# Shaping a nanobody against a Lysobacter TonB domain protein

The target is a TonB C-terminal domain-containing protein from Lysobacter, and the binder is a nanobody. Nothing here has been measured: every structure and every effect on binding comes from computation.

Target sequence, which may be a single domain of the protein: MRRACWVALLAVGMCTNAGAQEAAVGHDHGALTARYVAAVQQAILARWTRPASVVEGQRCRLEVRQLPGGAILSAQASADCEFDAAGRRSIETAVLKAQPLPYAGYEPVFSRYLILNFTARDPAP

Starting nanobody: EVQLVESGGGLVQAGESLRLSCAASGSISSDWIWGWYRQPPGKQREGVAAIWPDGDTDYAESVKGRFAISKANAKNTVYLQMNSLRPEDTAVYYCKVWRGKRSYWGQGTQVTVSS

Predicted structure:
């Protein structure tokens, strides 16, 4: 029995909105950002039905725009996404199905613009 | 406390335009984020548009090019200009404002687009 394990590498292209007002709680921003990124990644992967056409090692960068609270405005695979059309639609749909994305407890590190890197991985034995 | 009042909804025919307004009745600063949501009949509430403190705007893909969000800071009001309306734009439209952990919803205004 093999379960598909997906590894997503998140690169969050944060706008400078975090830098202006969040500096006051500097001790835990790095850890909180990492937890935020991981929570978003897990929420999306939980909703992703990987098509057979997406094979081990393919990478896809996804650009997501959201409102505070985690409602999705747009989710679009970047031009350099290695997934085929079905793969692109499947991961974009997963973002929409995962809304609202994690937000409560992450307000200081919220980003309106997320760049999410996904790598297709087969499950470990 | 902030109260938000939407107005400008109604019944229109496909292809027509409406302009929604959302007026705040309390103190709002220019660093607050404004957004519009909508809830189509029988569906989950969805985001429509945002205007950020720096004036940048973002839109849902389904409305991009047809809707425009703007704000009048002196009036504590945000607008949603809705052009080329389609029956699938039928929904209750809500404004929302955020600052940090605080947020406030409007009561909603019905927009109905007949074919």
């Amino acid at each position: 029995m093999r379960r598909a394990c997906w590894v997503a590498l998140l690169a969050v292209g944060m706008c400078t909105n975090a830098g202006a007002q969040e500096a006051a709680v500097g001790h835990d921003h790095g850890a909180l950002t990492a937890r935020y990124v991981a929570a978003v990644q897990q929420a999306i992967l939980a909703r992703w039905t990987r098509p057979a056409s997406v094979v081990e090692g393919q990478r896809c960068r996804l650009e997501v725009r959201q409102l505070p609270g985690g409602a999705i405005l747009s989710a679009q695979a970047s031009a350099d996404c290695e997934f085929d059309a079905a793969g692109r639609r499947s991961i974009e749909t997963a973002v929409l199905k995962a809304q609202p994305l994690p937000y409560a407890g992450y307000e200081p590190v919220f980003s309106r613009y997320l760049i999410l890197n996904f790598t297709a991985r087969d499950p470990a034995p | 406390e902030v109260q938000l009042v939407e107005s400008g909804g109604g019944l229109v025919q496909a292809g027509e335009s409406l302009r929604l307004s959302c007026a705040a009745s309390g103190s709002i600063s220019s660093d607050w984020i404004w957004g519009w949501y909508r809830q189509p009949p029988g569906k989950q509430r969805e985001g429509v548009a945002a205007i950020w403190p720096d004036g940048d705007t973002d839109y849902a893909e389904s409305v991009k090019g047809r809707f425009a969000i703007s704000k009048a800071n002196a009036k504590n009001t945000v607008y949603l200009q809705m052009n080329s309306l389609r029956p699938e734009d039928t929904a209750v439209y809500y404004c929302k404002v955020w600052r940090g952990k605080r947020s406030y919803w409007g009561q909603g205004t019905q927009v109905t687009v007949s074919s």

Residues are numbered sequentially along each chain, without an antibody numbering scheme. In the starting model, the nanobody's framework residue Y37 rests against the target's L67 and A71. W98 in CDR3 lies against target L67 and P68, and W52 in CDR2 against P68 and R112. CDR2 also carries acidic side chains: D54 and D56 form salt bridges with target R112, and D58 forms one with target R65.

All substitutions are in the nanobody. Each mutant is made from the best design so far, called the parent, and compared with it.

## CDR2 and CDR3 facing the target's R65 and L67

Q: What happens when A50→E puts an acidic side chain in CDR2?

A: It is predicted to diminish binding greatly. The parent's alanine only grazes target L67 and L73, and the mutant cannot be placed reliably on the target. Glutamate is longer and charged, so it probably finds neither room nor a polar partner beside these leucines. A50 stays.

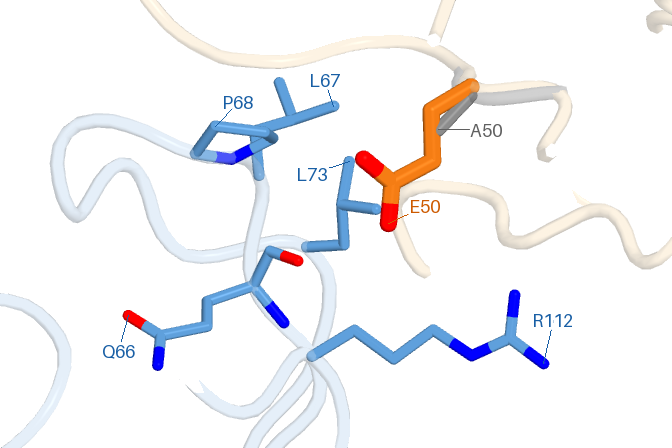
A50→E, overlaid on the parent's pose near target L67, P68 and L73, with the old side chain gray, the new one orange and target residues blue. Only one of the repeated predictions is pictured each time, with dashes for its possible hydrogen bonds; some don't hold up in repeat predictions, and the text doesn't count them.

Q: How does D58→Y, an aromatic ring in place of a CDR2 aspartate, fare?

A: A large drop in binding is predicted. D58 forms a salt bridge with target R65, whereas the tyrosine mutant has no dependable binding arrangement to inspect. The lost charge or the bulky, rigid ring could be responsible, and this mutant alone cannot separate them. It is set aside.

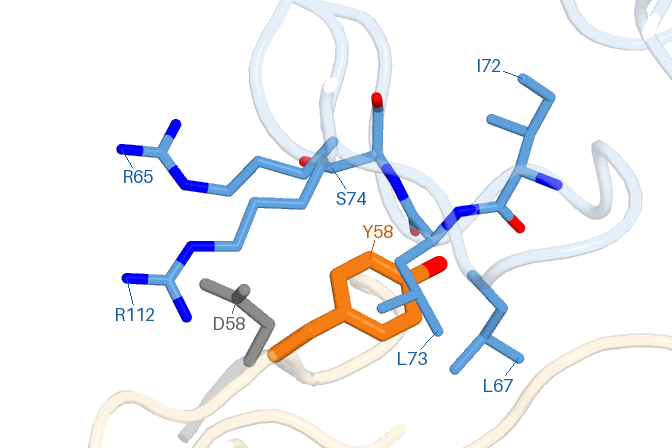
D58→Y, overlaid on the parent's pose near target R65, L73 and R112.

Q: What does the smaller ring of W98→F do in CDR3?

A: The substitution is predicted to diminish binding. Tryptophan reaches both L67 and P68 on the target, while phenylalanine reaches only P68. The nanobody's A50 now meets L67, but that evidently does not compensate. The broader indole ring seems to cover this nonpolar surface better, and W98 is kept.

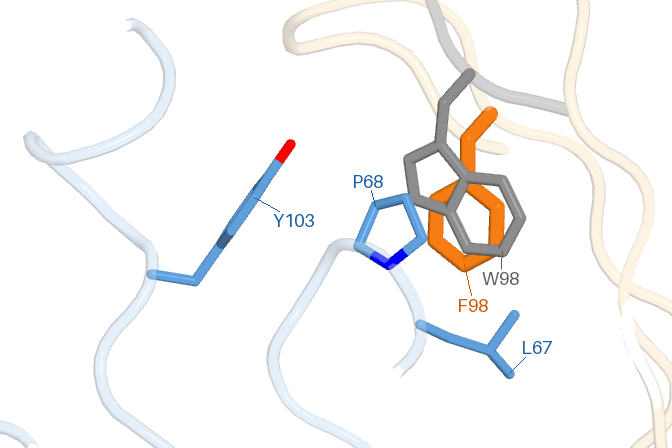
W98→F beside target L67, P68 and Y103.

Q: What about a flexible, uncharged side chain, with D58→M?

A: Predicted binding is essentially unchanged. The salt bridge to target R65 disappears, but methionine lies against R65, L73, R112 and Y113, and the nanobody's D56 gains a hydrogen bond to Y113. These gains appear to offset the lost charge pair, which suggests that tyrosine's difficulty at this position is more about shape than charge. The parent keeps D58.

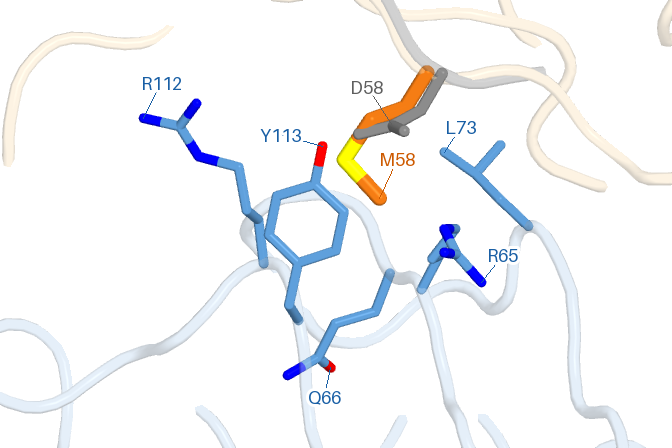
D58→M among target R65, L73, R112 and Y113.

Q: What follows from removing a CDR2 methyl group with A50→G?

A: This is predicted to boost binding. Alanine brushes target L67 and L73, and glycine only brushes L67. Nearby, the nanobody's W52 trades its contact with P68 for one with L67, and D54 loses its salt bridge to R112. The contacts alone do not explain the gain, though the extra room may let CDR2 settle more comfortably. The G50 mutant becomes the parent.

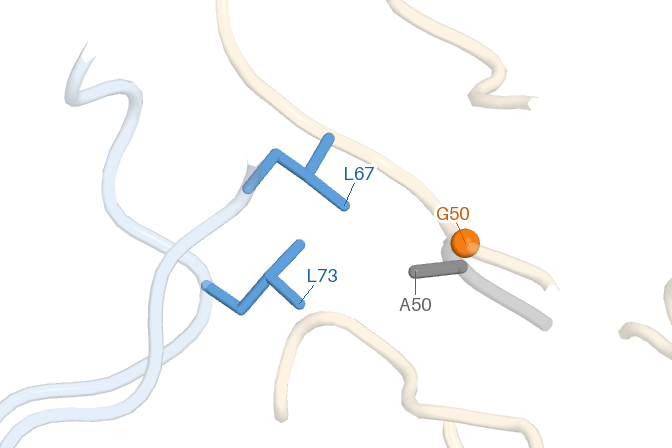
A50→G beside target L67 and L73.

## CDR1 at the target's P68, with neighbouring loops

Q: How does I33→Y/D58→V, in CDR1 and CDR2, turn out?

A: Together they are predicted to diminish binding sharply. In the parent, I33 touches target P68, while D58 lies against R65 and L73 and forms salt bridges with R65 and R112. No trustworthy complex emerges for the mutant. Tyrosine may crowd P68, or the short, branched valine may give up the salt bridges without enough in return. Neither can be singled out, and neither is kept.

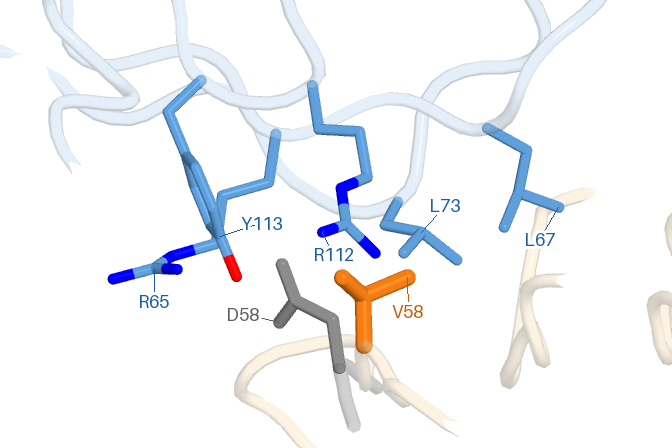
The D58→V substitution near target R65, L73, R112 and Y113.

Q: What is the effect of I33→V/Y59→V, which shrinks a side chain in both CDR1 and CDR2?

A: The pair is predicted to boost binding. V33 touches target P68 just as isoleucine does. Position 59 hydrogen-bonds to target R65 through its backbone, so valine preserves that bond without the tyrosine ring. The unchanged contacts offer no explanation, and the credit cannot be divided between the substitutions. Both join G50 in the new parent.

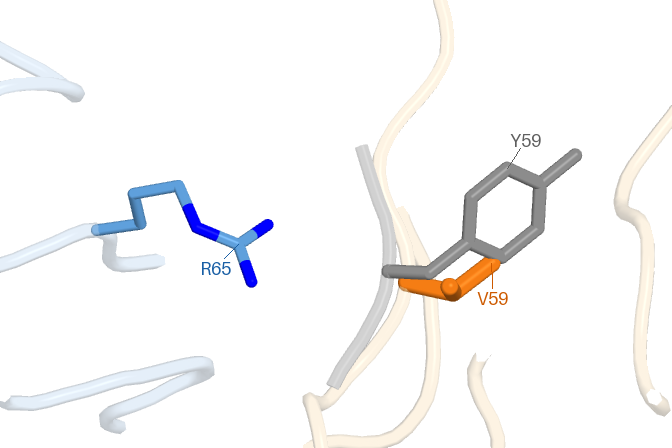
The Y59→V substitution beside target R65.

Q: Where does V33→I/W98→F, in CDR1 and CDR3, leave the design?

A: Weaker binding is predicted. Position 33 meets target P68 with either side chain. The parent's W98 lies against P68, G69 and Y103 and hydrogen-bonds to the backbone of P68. Phenylalanine keeps contact with P68 and G69 but loses Y103 and the hydrogen bond, consistent with a smaller ring that has no NH to donate. This agrees with W98→F alone, although I33 may contribute too. The parent is unchanged.

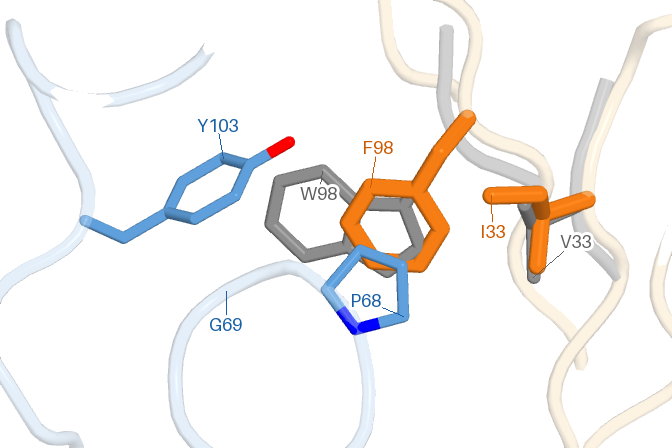
V33→I/W98→F near target P68, G69 and Y103.

Q: What if G50→D/G100→R replaces glycines in CDR2 and CDR3 with charged residues?

A: The combination is predicted to diminish binding severely. The parent's G50 sits lightly against target L67, and the backbone of G100 hydrogen-bonds to target Y103. The mutant's position on the target is too uncertain to read contacts from. Aspartate beside a leucine recalls A50→E and is a plausible cause, but arginine could also disturb CDR3. Both glycines remain.

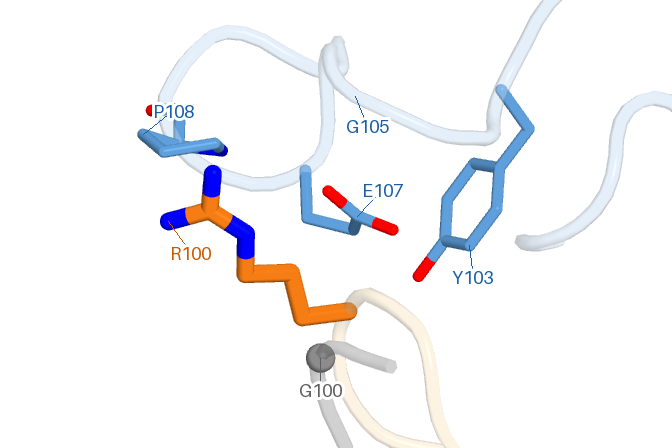
The G100→R substitution, overlaid on the parent's pose near target Y103 and E107.

## CDR2 along the target's R112

Q: How does exchanging one CDR2 aromatic for another, W52→Y, work out?

A: Predicted binding falls steeply. Tryptophan spans target L67 and R112, while tyrosine touches only R112. An aromatic ring can lie well against arginine, but it apparently takes the larger indole to reach the leucine too. The size of the penalty suggests that W52's fit matters beyond that contact alone, and it is retained.

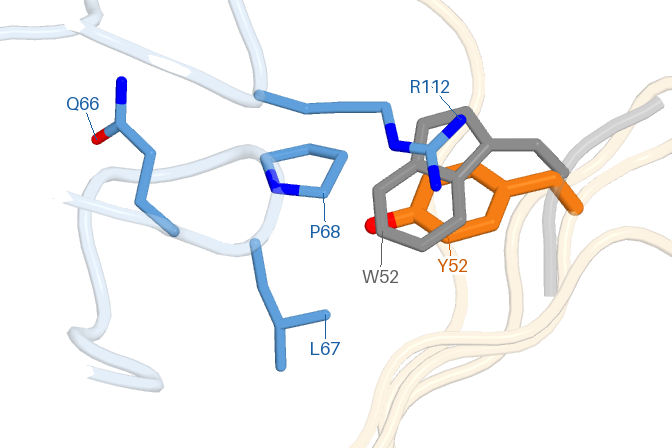
W52→Y near target L67, P68 and R112.

Q: What comes of constraining the CDR2 backbone with T57→P?

A: It makes no appreciable difference to predicted binding. Threonine and proline both have only glancing contact with target R112. Elsewhere, the nanobody's W98 gains contact with L67 and loses it with G69 and Y103. Position 57 seems peripheral and able to accommodate proline's restricted backbone, but the parent keeps threonine.

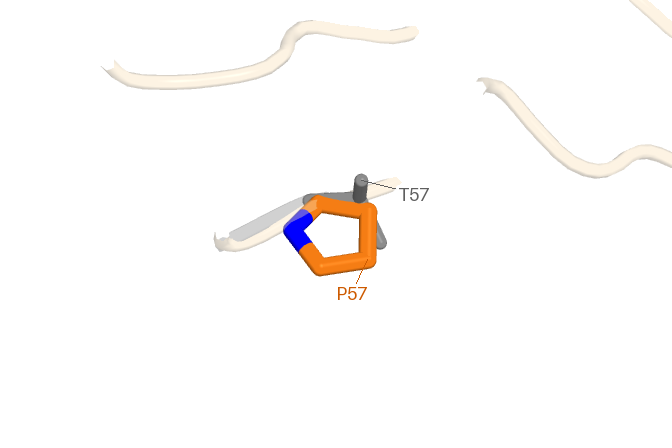
T57→P, with no target residue close enough to be drawn.

Q: What does D58→E/G100→D, in CDR2 and CDR3, do?

A: This mutant is predicted to diminish binding. Glutamate preserves the contact and salt bridge with target R65 but loses aspartate's contact with L73. D100 keeps the backbone hydrogen bond to target Y103. Leaving L73 may be costly, as may giving up glycine's backbone freedom, and the two effects cannot be separated. Neither substitution is carried forward.

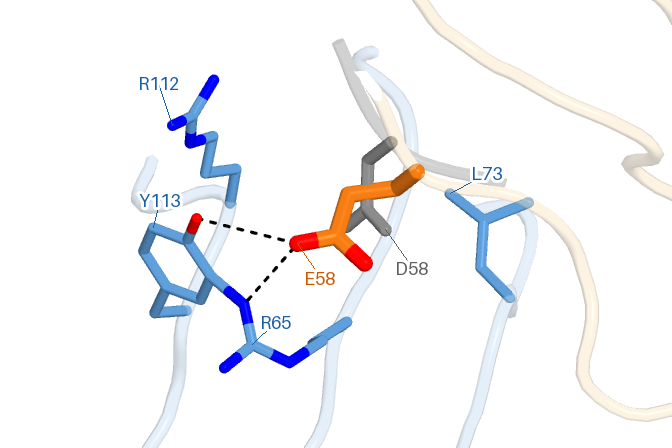
The D58→E substitution near target R65, L73, R112 and Y113.

Q: And lengthening another CDR2 acid, with D56→E?

A: Binding is predicted to stay about level. Both side chains form a salt bridge with target R112, and glutamate also rests against that arginine. Either length seems able to deliver the negative charge, and the added contact brings no clear benefit. D56 stays.

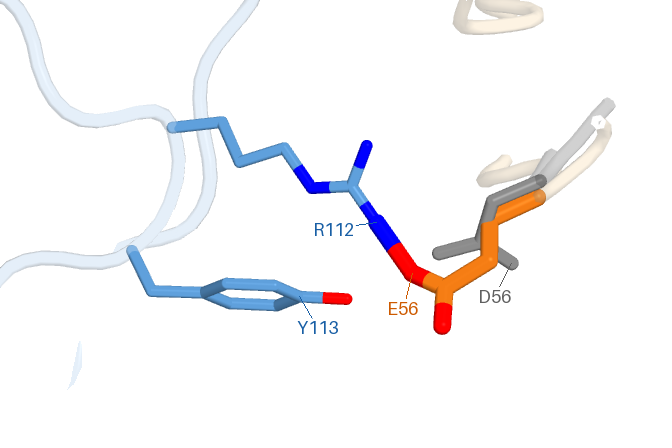
D56→E beside target R112 and Y113.

## Side chains around the target's L67, P68 and L73

Q: How does a nonpolar side chain fare in CDR2 with G50→L?

A: It is predicted to diminish binding markedly. Glycine just skims target L67, and with leucine no convincing complex is found. Leucine would suit the neighbouring target leucines chemically, so lack of space is the likelier problem. That reading also fits the results with glutamate and aspartate here, and glycine's advantage over alanine. G50 is kept.

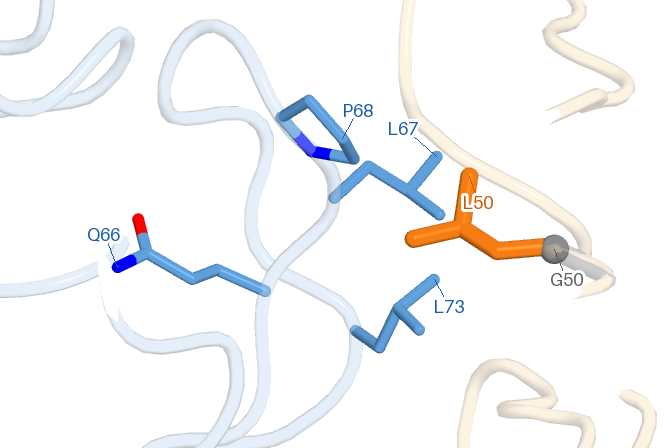
G50→L, overlaid on the parent's pose near target L67, P68 and L73.

Q: What happens when W52→K brings a positive charge into CDR2?

A: Much weaker binding is predicted. The parent's tryptophan touches target L67 and R112, but the lysine mutant settles into no reliable arrangement. Lysine lacks the broad, flat ring and would put a positive charge near R112. Since uncharged tyrosine also fares poorly, losing the indole may be damaging enough by itself. W52 remains.

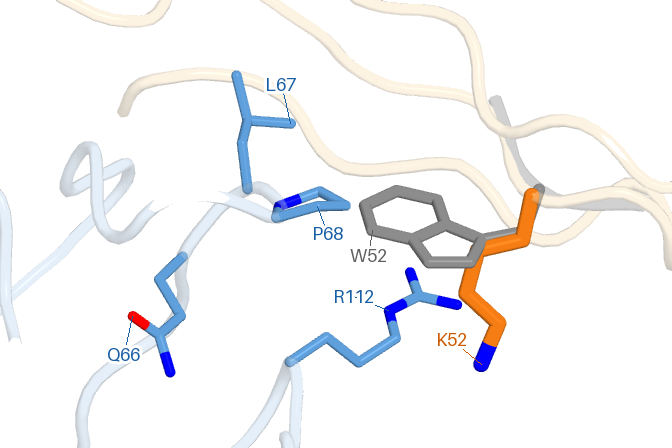
W52→K, overlaid on the parent's pose near target L67, P68 and R112.

Q: What does the longer side chain of V33→M do in CDR1?

A: The prediction is for diminished binding. Methionine touches target P68 as valine does, but the nanobody's W98 loses its hydrogen bond to the P68 backbone. The longer side chain may nudge the tryptophan out of alignment, an indirect cost that its own contact would not reveal. V33 is retained.

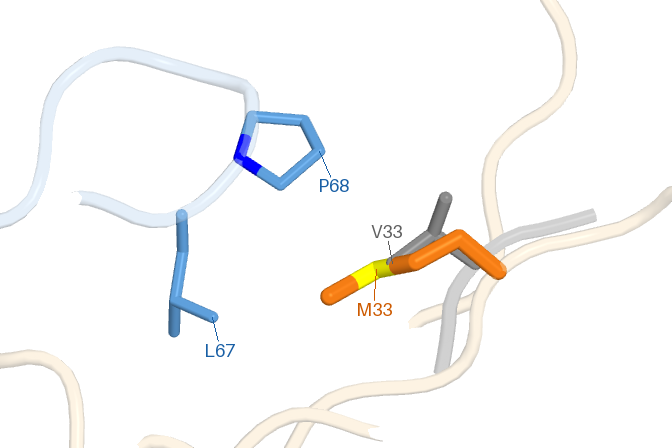
V33→M beside target L67 and P68.

Q: What is the result of D58→L, a branched nonpolar side chain in CDR2?

A: Leucine is predicted to boost binding. It gives up aspartate's salt bridge to target R65, keeps contact with R65 and L73, and also reaches R112 and Y113. The nanobody's D54 regains its salt bridge to R112, D56 hydrogen-bonds to Y113, and W98 meets L67. In exchange, W52 leaves L67, and R65 loses both its hydrogen bond with the V59 backbone and a salt bridge with the nanobody's E61.

Leucine probably fits well between L73, Y113 and the hydrocarbon stems of the arginines. Methionine reaches the same residues without a gain, so the contacts do not tell the whole story. Leucine's lower flexibility may help, or the different parent may matter. L58 is carried forward.

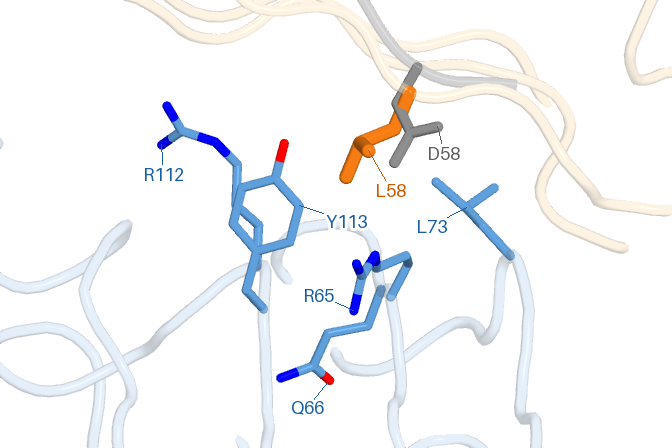
D58→L among target R65, L73, R112 and Y113.

## The whole interface

The best design carries I33→V/A50→G/D58→L/Y59→V. It is predicted to bind far better than the starting nanobody, and its interface is modelled with confidence.

Final nanobody: EVQLVESGGGLVQAGESLRLSCAASGSISSDWVWGWYRQPPGKQREGVAGIWPDGDTLVAESVKGRFAISKANAKNTVYLQMNSLRPEDTAVYYCKVWRGKRSYWGQGTQVTVSS

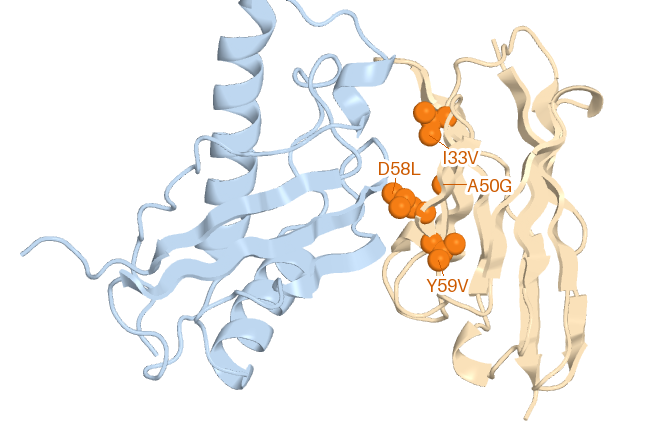
The final complex, with the target pale blue, the nanobody pale orange and side chains that differ from the start shown as orange spheres.

Q: What does this target want from a binder?

A: The predictions favor broad, well-fitted cover of the target's L67 and P68. In the final nanobody, W98 touches both and hydrogen-bonds to the P68 backbone, while W52 spans P68 and R112. Every replacement tried for either tryptophan lowers predicted binding. Y37 adds contact with L67 and A71, and compact V33 meets P68. Position 50 does best as glycine.

At position 58 they favor leucine, set among target R65, L73, R112 and Y113, over a salt bridge to R65. Acidic D54 and D56 pair with R112, and glutamate is tolerated at 56. Further contacts come from the nanobody's A60 and the E61 backbone with target L73, the G100 backbone with Y103, and K101 with E107. Of these, only G100 is varied, and never alone.

The predictions argue against large or charged side chains at 50, smaller aromatics at 52 or 98, lysine at 52, methionine at 33 and tyrosine at 58.